# Designing a minibinder against a Micrococcus SRPBCC protein

The target is an SRPBCC family protein from Micrococcus, possibly just one domain of it.

Target sequence: MSTDQTPADITPPTHEILPLVTLAVEHVFDTLTRQPVFEPTVLAVTDEGRQGMWTLPDLVPERAAGAVGEIQPMPERAVAVFDGEIQTPQGPRPAVVVEAFDAAAVTSTRLVFRYVPGIPGTDMTGRIEGEPILVANGHNPLFGQVRD

The starting minibinder has 70 residues: MKSSVFDLIEFLKEEGLKDIESFEYRRKGNRLRWRFEFSRDRDGKEEWFILEFPPDYELSFDFLRRFVNL

Predicted structure:
């Protein structure tokens, strides 16, 4: 039963992280208007006015939790964002993968945004195709930690 | 459009950011990164920002404006 998973069992991201998720996805599309490759990127914020952006070219979604857990000072919300693919019956299709981490949530949430690619060097940017897909919950290093 | 480091610094000043004190290459394996640390005072609260990206990366100022004003 490798197909017994249901989307209804996946906890959605917090409402508070959605602006950061949206910004991350739009950053992918904007970056791809100027260069052919989007390097994996972590965006992190705190309620104490500390924020950061790191490009991490070797990062993969499975290691996003580790990368987020190493940020100092520990953020209250972070996303790791990737330009990737999703498999469909018609073959691989482009998709943005976001791993969302919120200190208020027990688990992280992986979201997938299918998209239509833009045309580099033009004003045609990428755009989201359809509804975001909630894919999985995972380890959230931000939950239960003492913060400055 | 290509941005120079001077254009980035000028943009940060226009957003009210000060104390641009950290301007260094960071080595991660065989890769170089620019790292900028800057701050601003907003409503009596000091905000701190870190940007770390490759030297040839064309960072959008529209993205930066949105990020620092989250």
């Amino acid at each position: 039963m490798s197909t017994d998973q249901t989307p209804a069992d996946i906890t959605p991201p917090t409402h508070e992280i959605l602006p950061l998720v949206t910004l991350a996805v739009e950053h992918v599309f904007d970056t791809l208007t100027r260069q052919p490759v989007f390097e994996p990127t972590v965006l992190a914020v705190t309620d104490e006015g500390r924020q950061g952006m790191w490009t991490l070219p070797d990062l993969v979604p499975e290691r996003a939790a580790g990368a987020v857990g190493e940020i100092q000072p520990m953020p209250e919300r972070a996303v790791a964002v990737f330009d990737g693919e999703i498999q469909t019956p018609q073959g691989p299709r482009p998709a943005v993968v976001v791993e969302a981490f919120d200190a208020a949530a027990v688990t992280s949430t992986r979201l997938v945004f299918r998209y239509v690619p833009g045309i580099p060097g033009t004003d045609m940017t990428g755009r989201i195709e359809g509804e975001p897909i909630l894919v999985a919950n995972g380890h959230n290093p931000l939950f239960g930690q003492v913060r400055d | 459009m290509k941005s120079s480091v001077f254009d980035l610094i000028e943009f940060l000043k226009e957003e009210g950011l000060k104390d641009i004190e950290s301007f260094e290459y960071r080595r991660k394996g065989n890769r170089l990164r620019w790292r900028f640390e800057f701050s601003r005072d907003r409503d009596g609260k000091e905000e701190w920002f870190i940007l770390e990206f490759p030297p040839d990366y064309e960072l959008s100022f529209d993205f930066l404006r949105r990020f620092v004003n989250l």

The site combines a target strand, running through Q51, M53, W54 and T55, with a target helix carrying L23, E26, H27, D30 and R34. The binder's third strand pairs with that strand, while the following loop and second helix face the target helix. All structures and binding effects here are model predictions, not experimental findings.

Each trial mutates the current lead, initially the starting design, and is compared with it. Residues belong to the binder unless marked as the target's.

## The loop after the third strand

Trial 1. Introducing E58R is predicted to leave binding intact, and the lead stands. Either residue hydrogen-bonds to target R34 through its backbone, which may explain why reversing the charge matters so little.

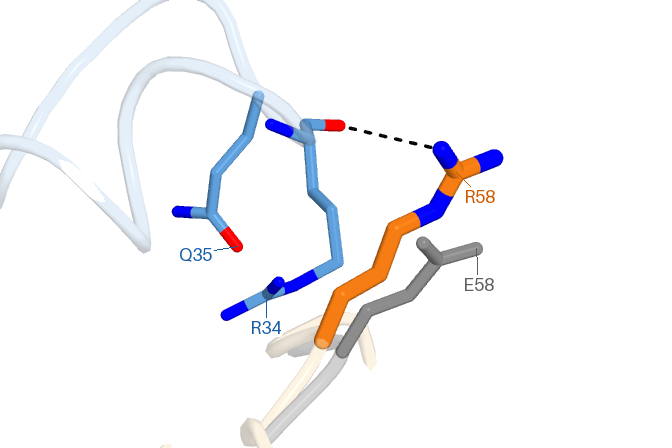
E58R near target R34 and Q35, with the old side chain gray, the new one orange and target residues blue, as in all close-ups. These views use one predicted model apiece and draw its polar contacts as dashes; the text goes by what most predictions agree on, which may be fewer bonds.

Trial 2. In a word, the prediction for Y57Q is better, and it becomes the current lead. Tyrosine hydrogen-bonds to target H27 and T31; the slimmer glutamine instead rests against target T55 and hydrogen-bonds to it. R33 trades its salt bridge with target E39 for a hydrogen bond to target T55's backbone, and L51 meets target M53. The binder plausibly settles closer along the strand.

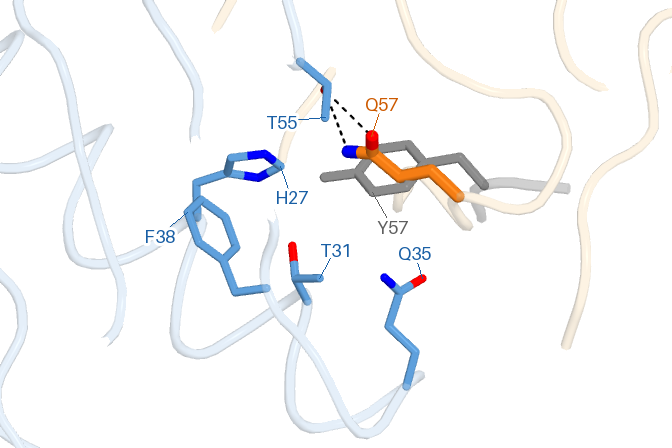
Y57Q with target H27, T31, Q35 and T55.

## The paired strand and its surroundings

Trial 3. E52I+V68Q seems to hurt predicted binding badly and is dropped. Strand residue 52 keeps its backbone bonds to target M53 and T55, and helix residue 68 still only grazes target Q51. R31 loses its salt bridge with target D58, but the contacts hardly explain so large a fall.

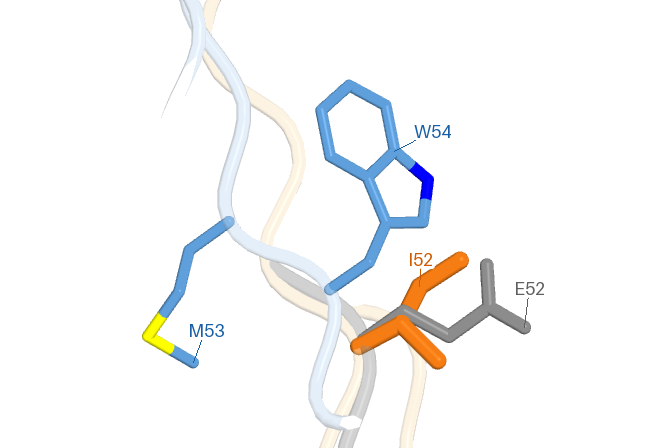
E52I beside target M53 and W54.

Trial 4. Introducing F49V lowers predicted binding, so F49 stays. Its ring lies against target Q51, which valine scarcely reaches, and L51 also loses target M53. This strand position appears to need bulk.

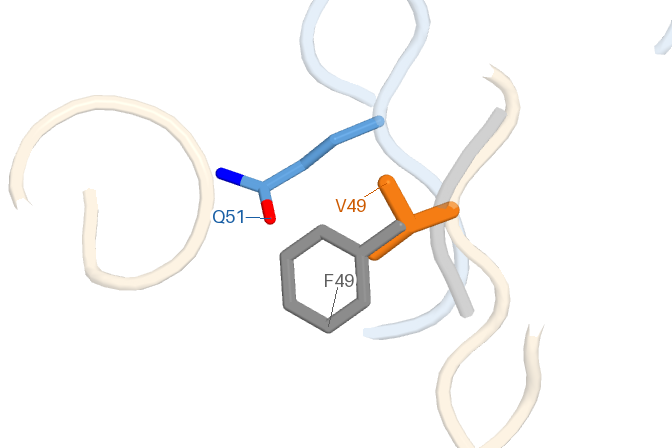
F49V next to target Q51.

Trial 5. Summed up in a word, R27D+I50L is predicted to be better, and both mutations join the lead. Residue 27, on the first strand, makes no lasting target contact either way. Leucine, like isoleucine, pairs with the backbone of target Q51 and M53 and leans on target W54. It may fit that ring better, but the contacts single out neither mutation.

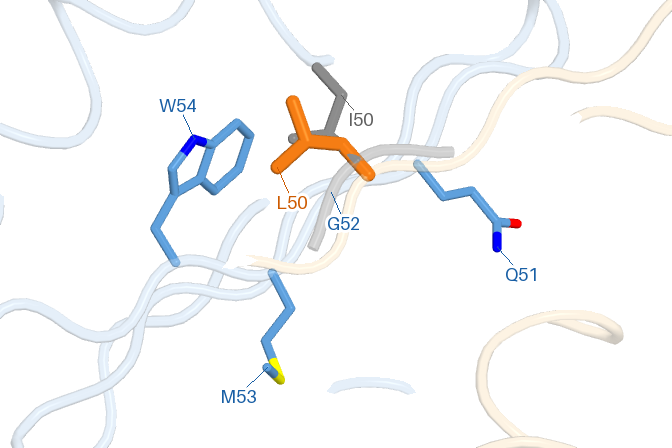
I50L along target Q51 to W54.

Trial 6. L50H+L59Y appears very damaging to modelled binding and is discarded. Histidine keeps the strand pairing and adds a hydrogen bond to target W54. In the loop, L59 sits on target M53, whereas tyrosine leaves it and just brushes target R34. F53 also loses target M53, and S60 its bond to target D30. Disturbed hydrophobic packing is a plausible cause, though either mutation could contribute.

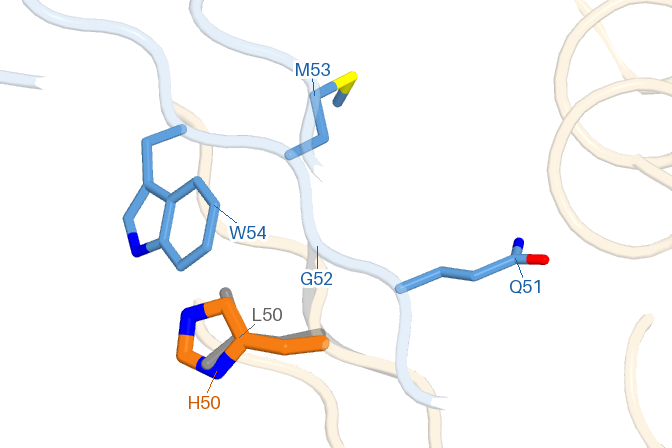
L50H along target Q51 to W54.

Trial 7. Introducing E47N+F53S is expected to weaken binding, leaving the lead unchanged. Residue 47 touches target G49 in both forms, but small, polar serine gives up nearly all of F53's contact with target M53. Uncovering that methionine is the likelier cost.

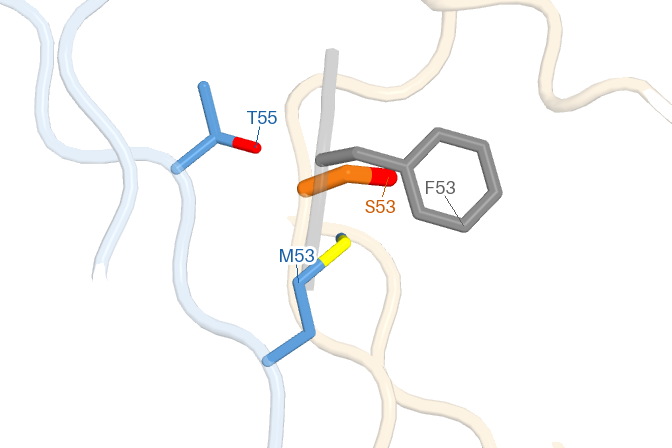
F53S near target M53 and T55.

Trial 8. My one-word summary of the prediction for L50V+E52R is worse, so neither is kept. Both positions retain their backbone bonds and touch target W54, while L70 slips off target Q51. Valine may cover the tryptophan less well, but the contacts leave the cause open.

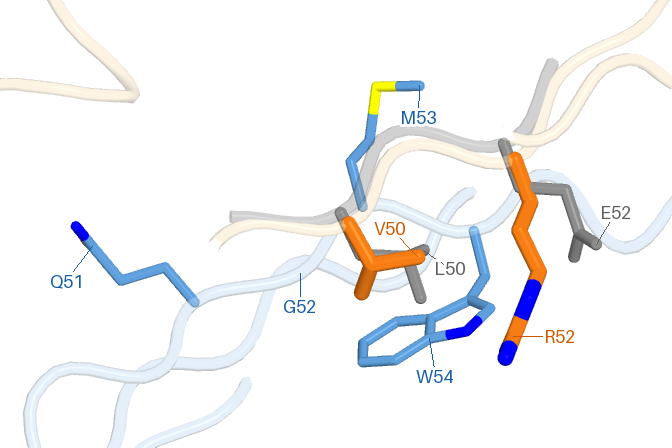
L50V+E52R along target Q51 to W54.

## The helix face and strand anchors

Trial 9. M1S+D62R seems to help predicted binding and becomes the current lead. Residue 1 has no stable target contact in either form. On the second helix, D62 has none either, but arginine forms a salt bridge with target D30, and E58 gains one with target R34. A positive charge probably suits this acidic spot, although D62R is not tested alone.

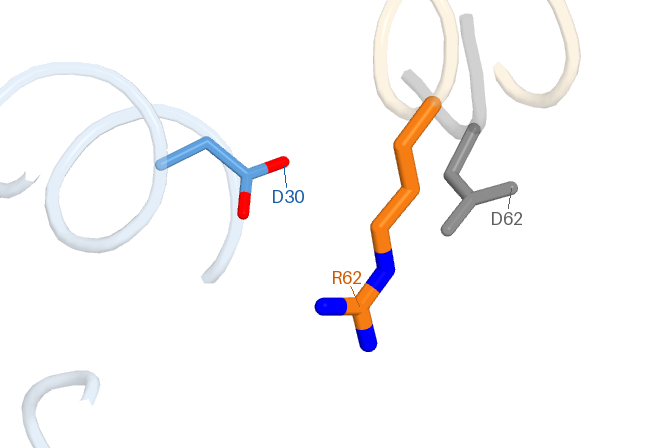
D62R facing target D30.

Trial 10. Introducing R31H+F53N sharply reduces predicted binding, and the pair is rejected. In the lead, R31 on the second strand forms a salt bridge with target D58, and F53 covers target M53. The variant cannot be placed with confidence, so its contacts are unknown. Mostly uncharged histidine and polar asparagine are presumably poor substitutes in those roles.

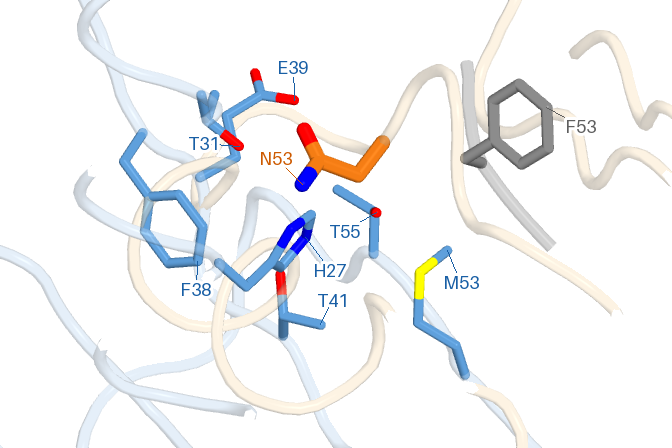
F53N, overlaid on the lead's pose, near target H27, T31, M53 and T55.

Trial 11. For L70N, the word is worse, by a wide predicted margin, so L70 stays. This terminal leucine nestles against target L23 and Q51, while asparagine hardly reaches either. With just one residue changed, this is good evidence that the patch prefers a hydrophobic partner.

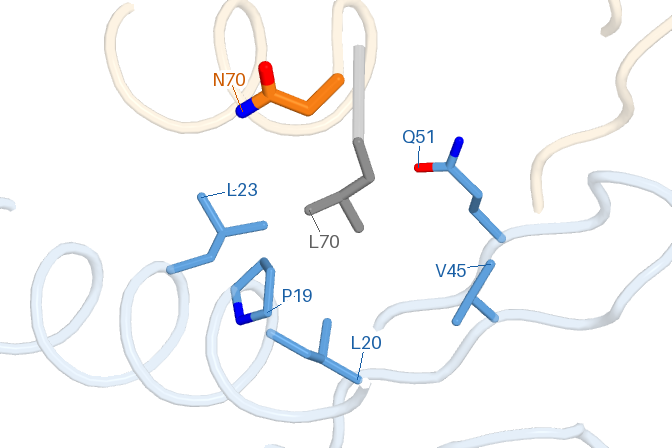
L70N near target L20, L23 and Q51.

## The strand's flanks

Trial 12. W48T+E52V seems not to matter for predicted binding, and the lead stands. Threonine loses tryptophan's contact with target R50 but keeps the backbone bonds to target G49 and Q51. Valine preserves residue 52's pairing and its contact with target W54. Both branched residues suit strands, and tolerance of valine cautions against blaming branching for trial 3.

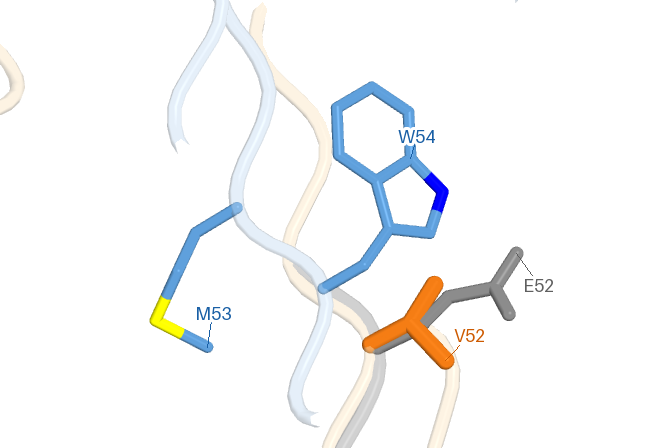
E52V beside target M53 and W54.

Trial 13. Introducing R33W leaves predicted binding about level, and it is not adopted. A hydrogen bond to target T55's backbone gives way to ring contact with target T55 and P57. R31 switches its salt bridge from target D58 to target E39, and Q57 exchanges its bond to target T55 for one to target V37's backbone. Gains and losses seem to cancel.

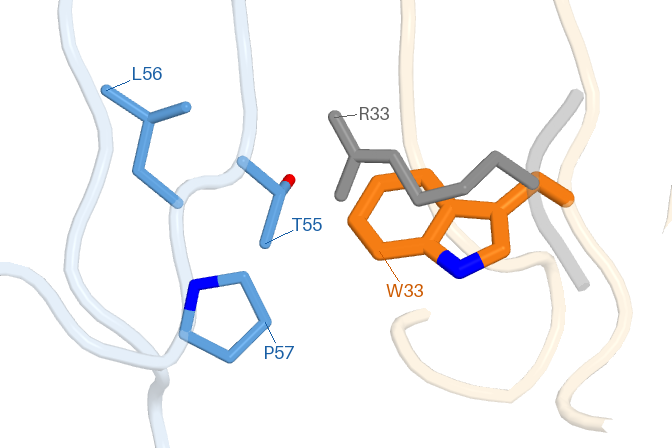
R33W near target T55, L56 and P57.

Trial 14. In a word, L50M+Q57R is predicted to be neutral, so the lead holds. Methionine, flexible and hydrophobic, keeps leucine's pairing and its contact with target W54. Arginine swaps glutamine's hold on target T55 for a salt bridge with target E39, suggesting that position 57 has more than one workable partner.

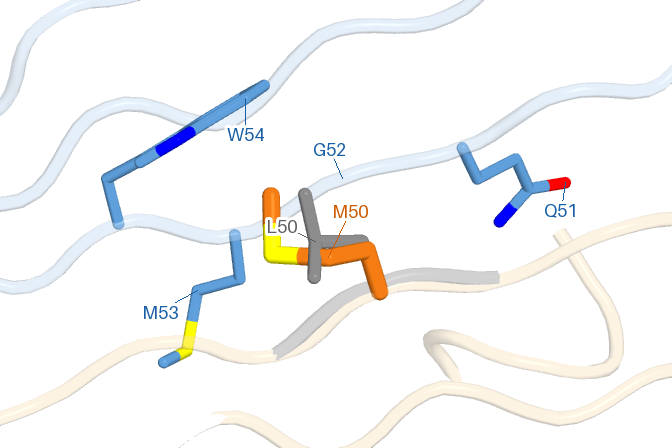
L50M along target Q51 to W54.

Trial 15. W48T alone appears to make little difference to modelled binding and is not carried forward. The backbone bonds to target G49 and Q51 persist, so the lost contact with target R50 looks dispensable. This also suggests that E52V is roughly neutral by itself.

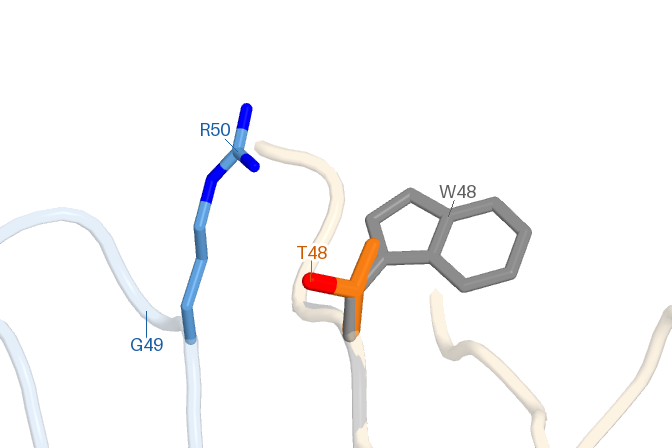
W48T beside target G49 and R50.

## The aromatics of the second helix

Trial 16. Introducing R31D+F63Y greatly lowers predicted binding, and both are discarded. The lead has R31 paired with target D58 and F63 tucked among target L23, H27, L43 and M53. In the variant the binder shifts, and neither new residue holds a contact. Aspartate may repel target D58, and tyrosine's hydroxyl may fit poorly in a largely hydrophobic pocket; their effects cannot be separated.

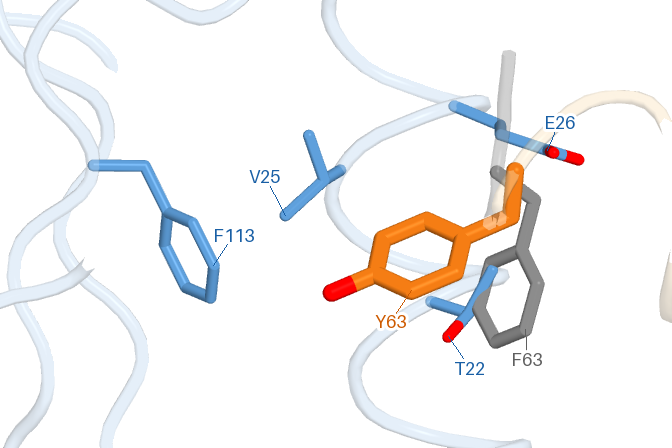
F63Y, with the lead overlaid on the variant's pose, near target T22, V25, E26 and F113.

Trial 17. The short verdict on R62E+F67R is far worse in prediction, and the lead remains. R62 pairs with target D30, and F67 lies across target L23, Q51, G52 and M53. No reliable placement emerges for the variant. Glutamate would face a like charge and arginine would bring charge into a hydrophobic patch, so either could be responsible.

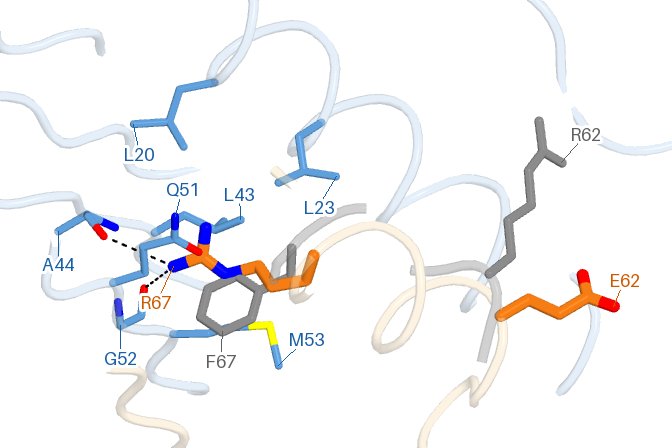
R62E+F67R with target L23, L43, Q51 and M53.

## The whole interface

The best design is the lead from trial 9, carrying M1S+R27D+I50L+Y57Q+D62R. Its interface is confidently modelled, and it is predicted to bind far better than the start.

Final sequence: SKSSVFDLIEFLKEEGLKDIESFEYRDKGNRLRWRFEFSRDRDGKEEWFLLEFPPDQELSFRFLRRFVNL

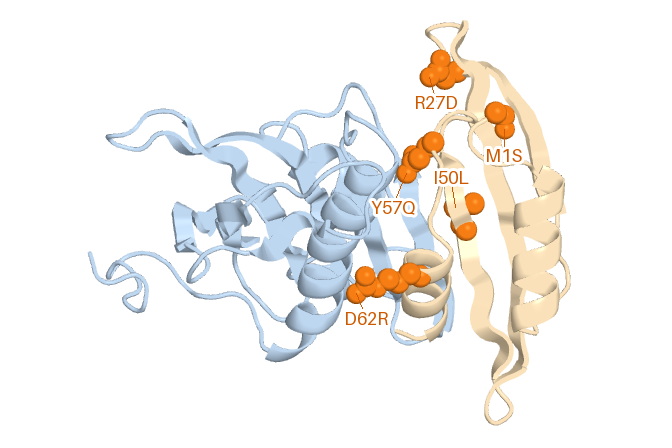
The final complex, with the target pale blue, the binder pale orange and side chains that differ from the start as orange spheres.

The predictions favor a binder that pairs with the target strand through the backbones of residues 48, 50 and 52, with leucine or perhaps methionine at 50 against target W54. They favor bulk at F49 and hydrophobic cover over target L23 and M53 from F53, L59, F63, F67 and L70. The evidence is most direct for F49 and L70, each mutated alone.

Around that core, they favor arginine at 62 opposite target D30, arginine at 31 near target D58, and glutamine over tyrosine at 57, where arginine also seems tolerated. Positions 33, 48 and 58 allow some freedom. The changes to avoid, on these predictions, are shrinking the core side chains, making them polar or charged, and placing acidic residues opposite the target's aspartates.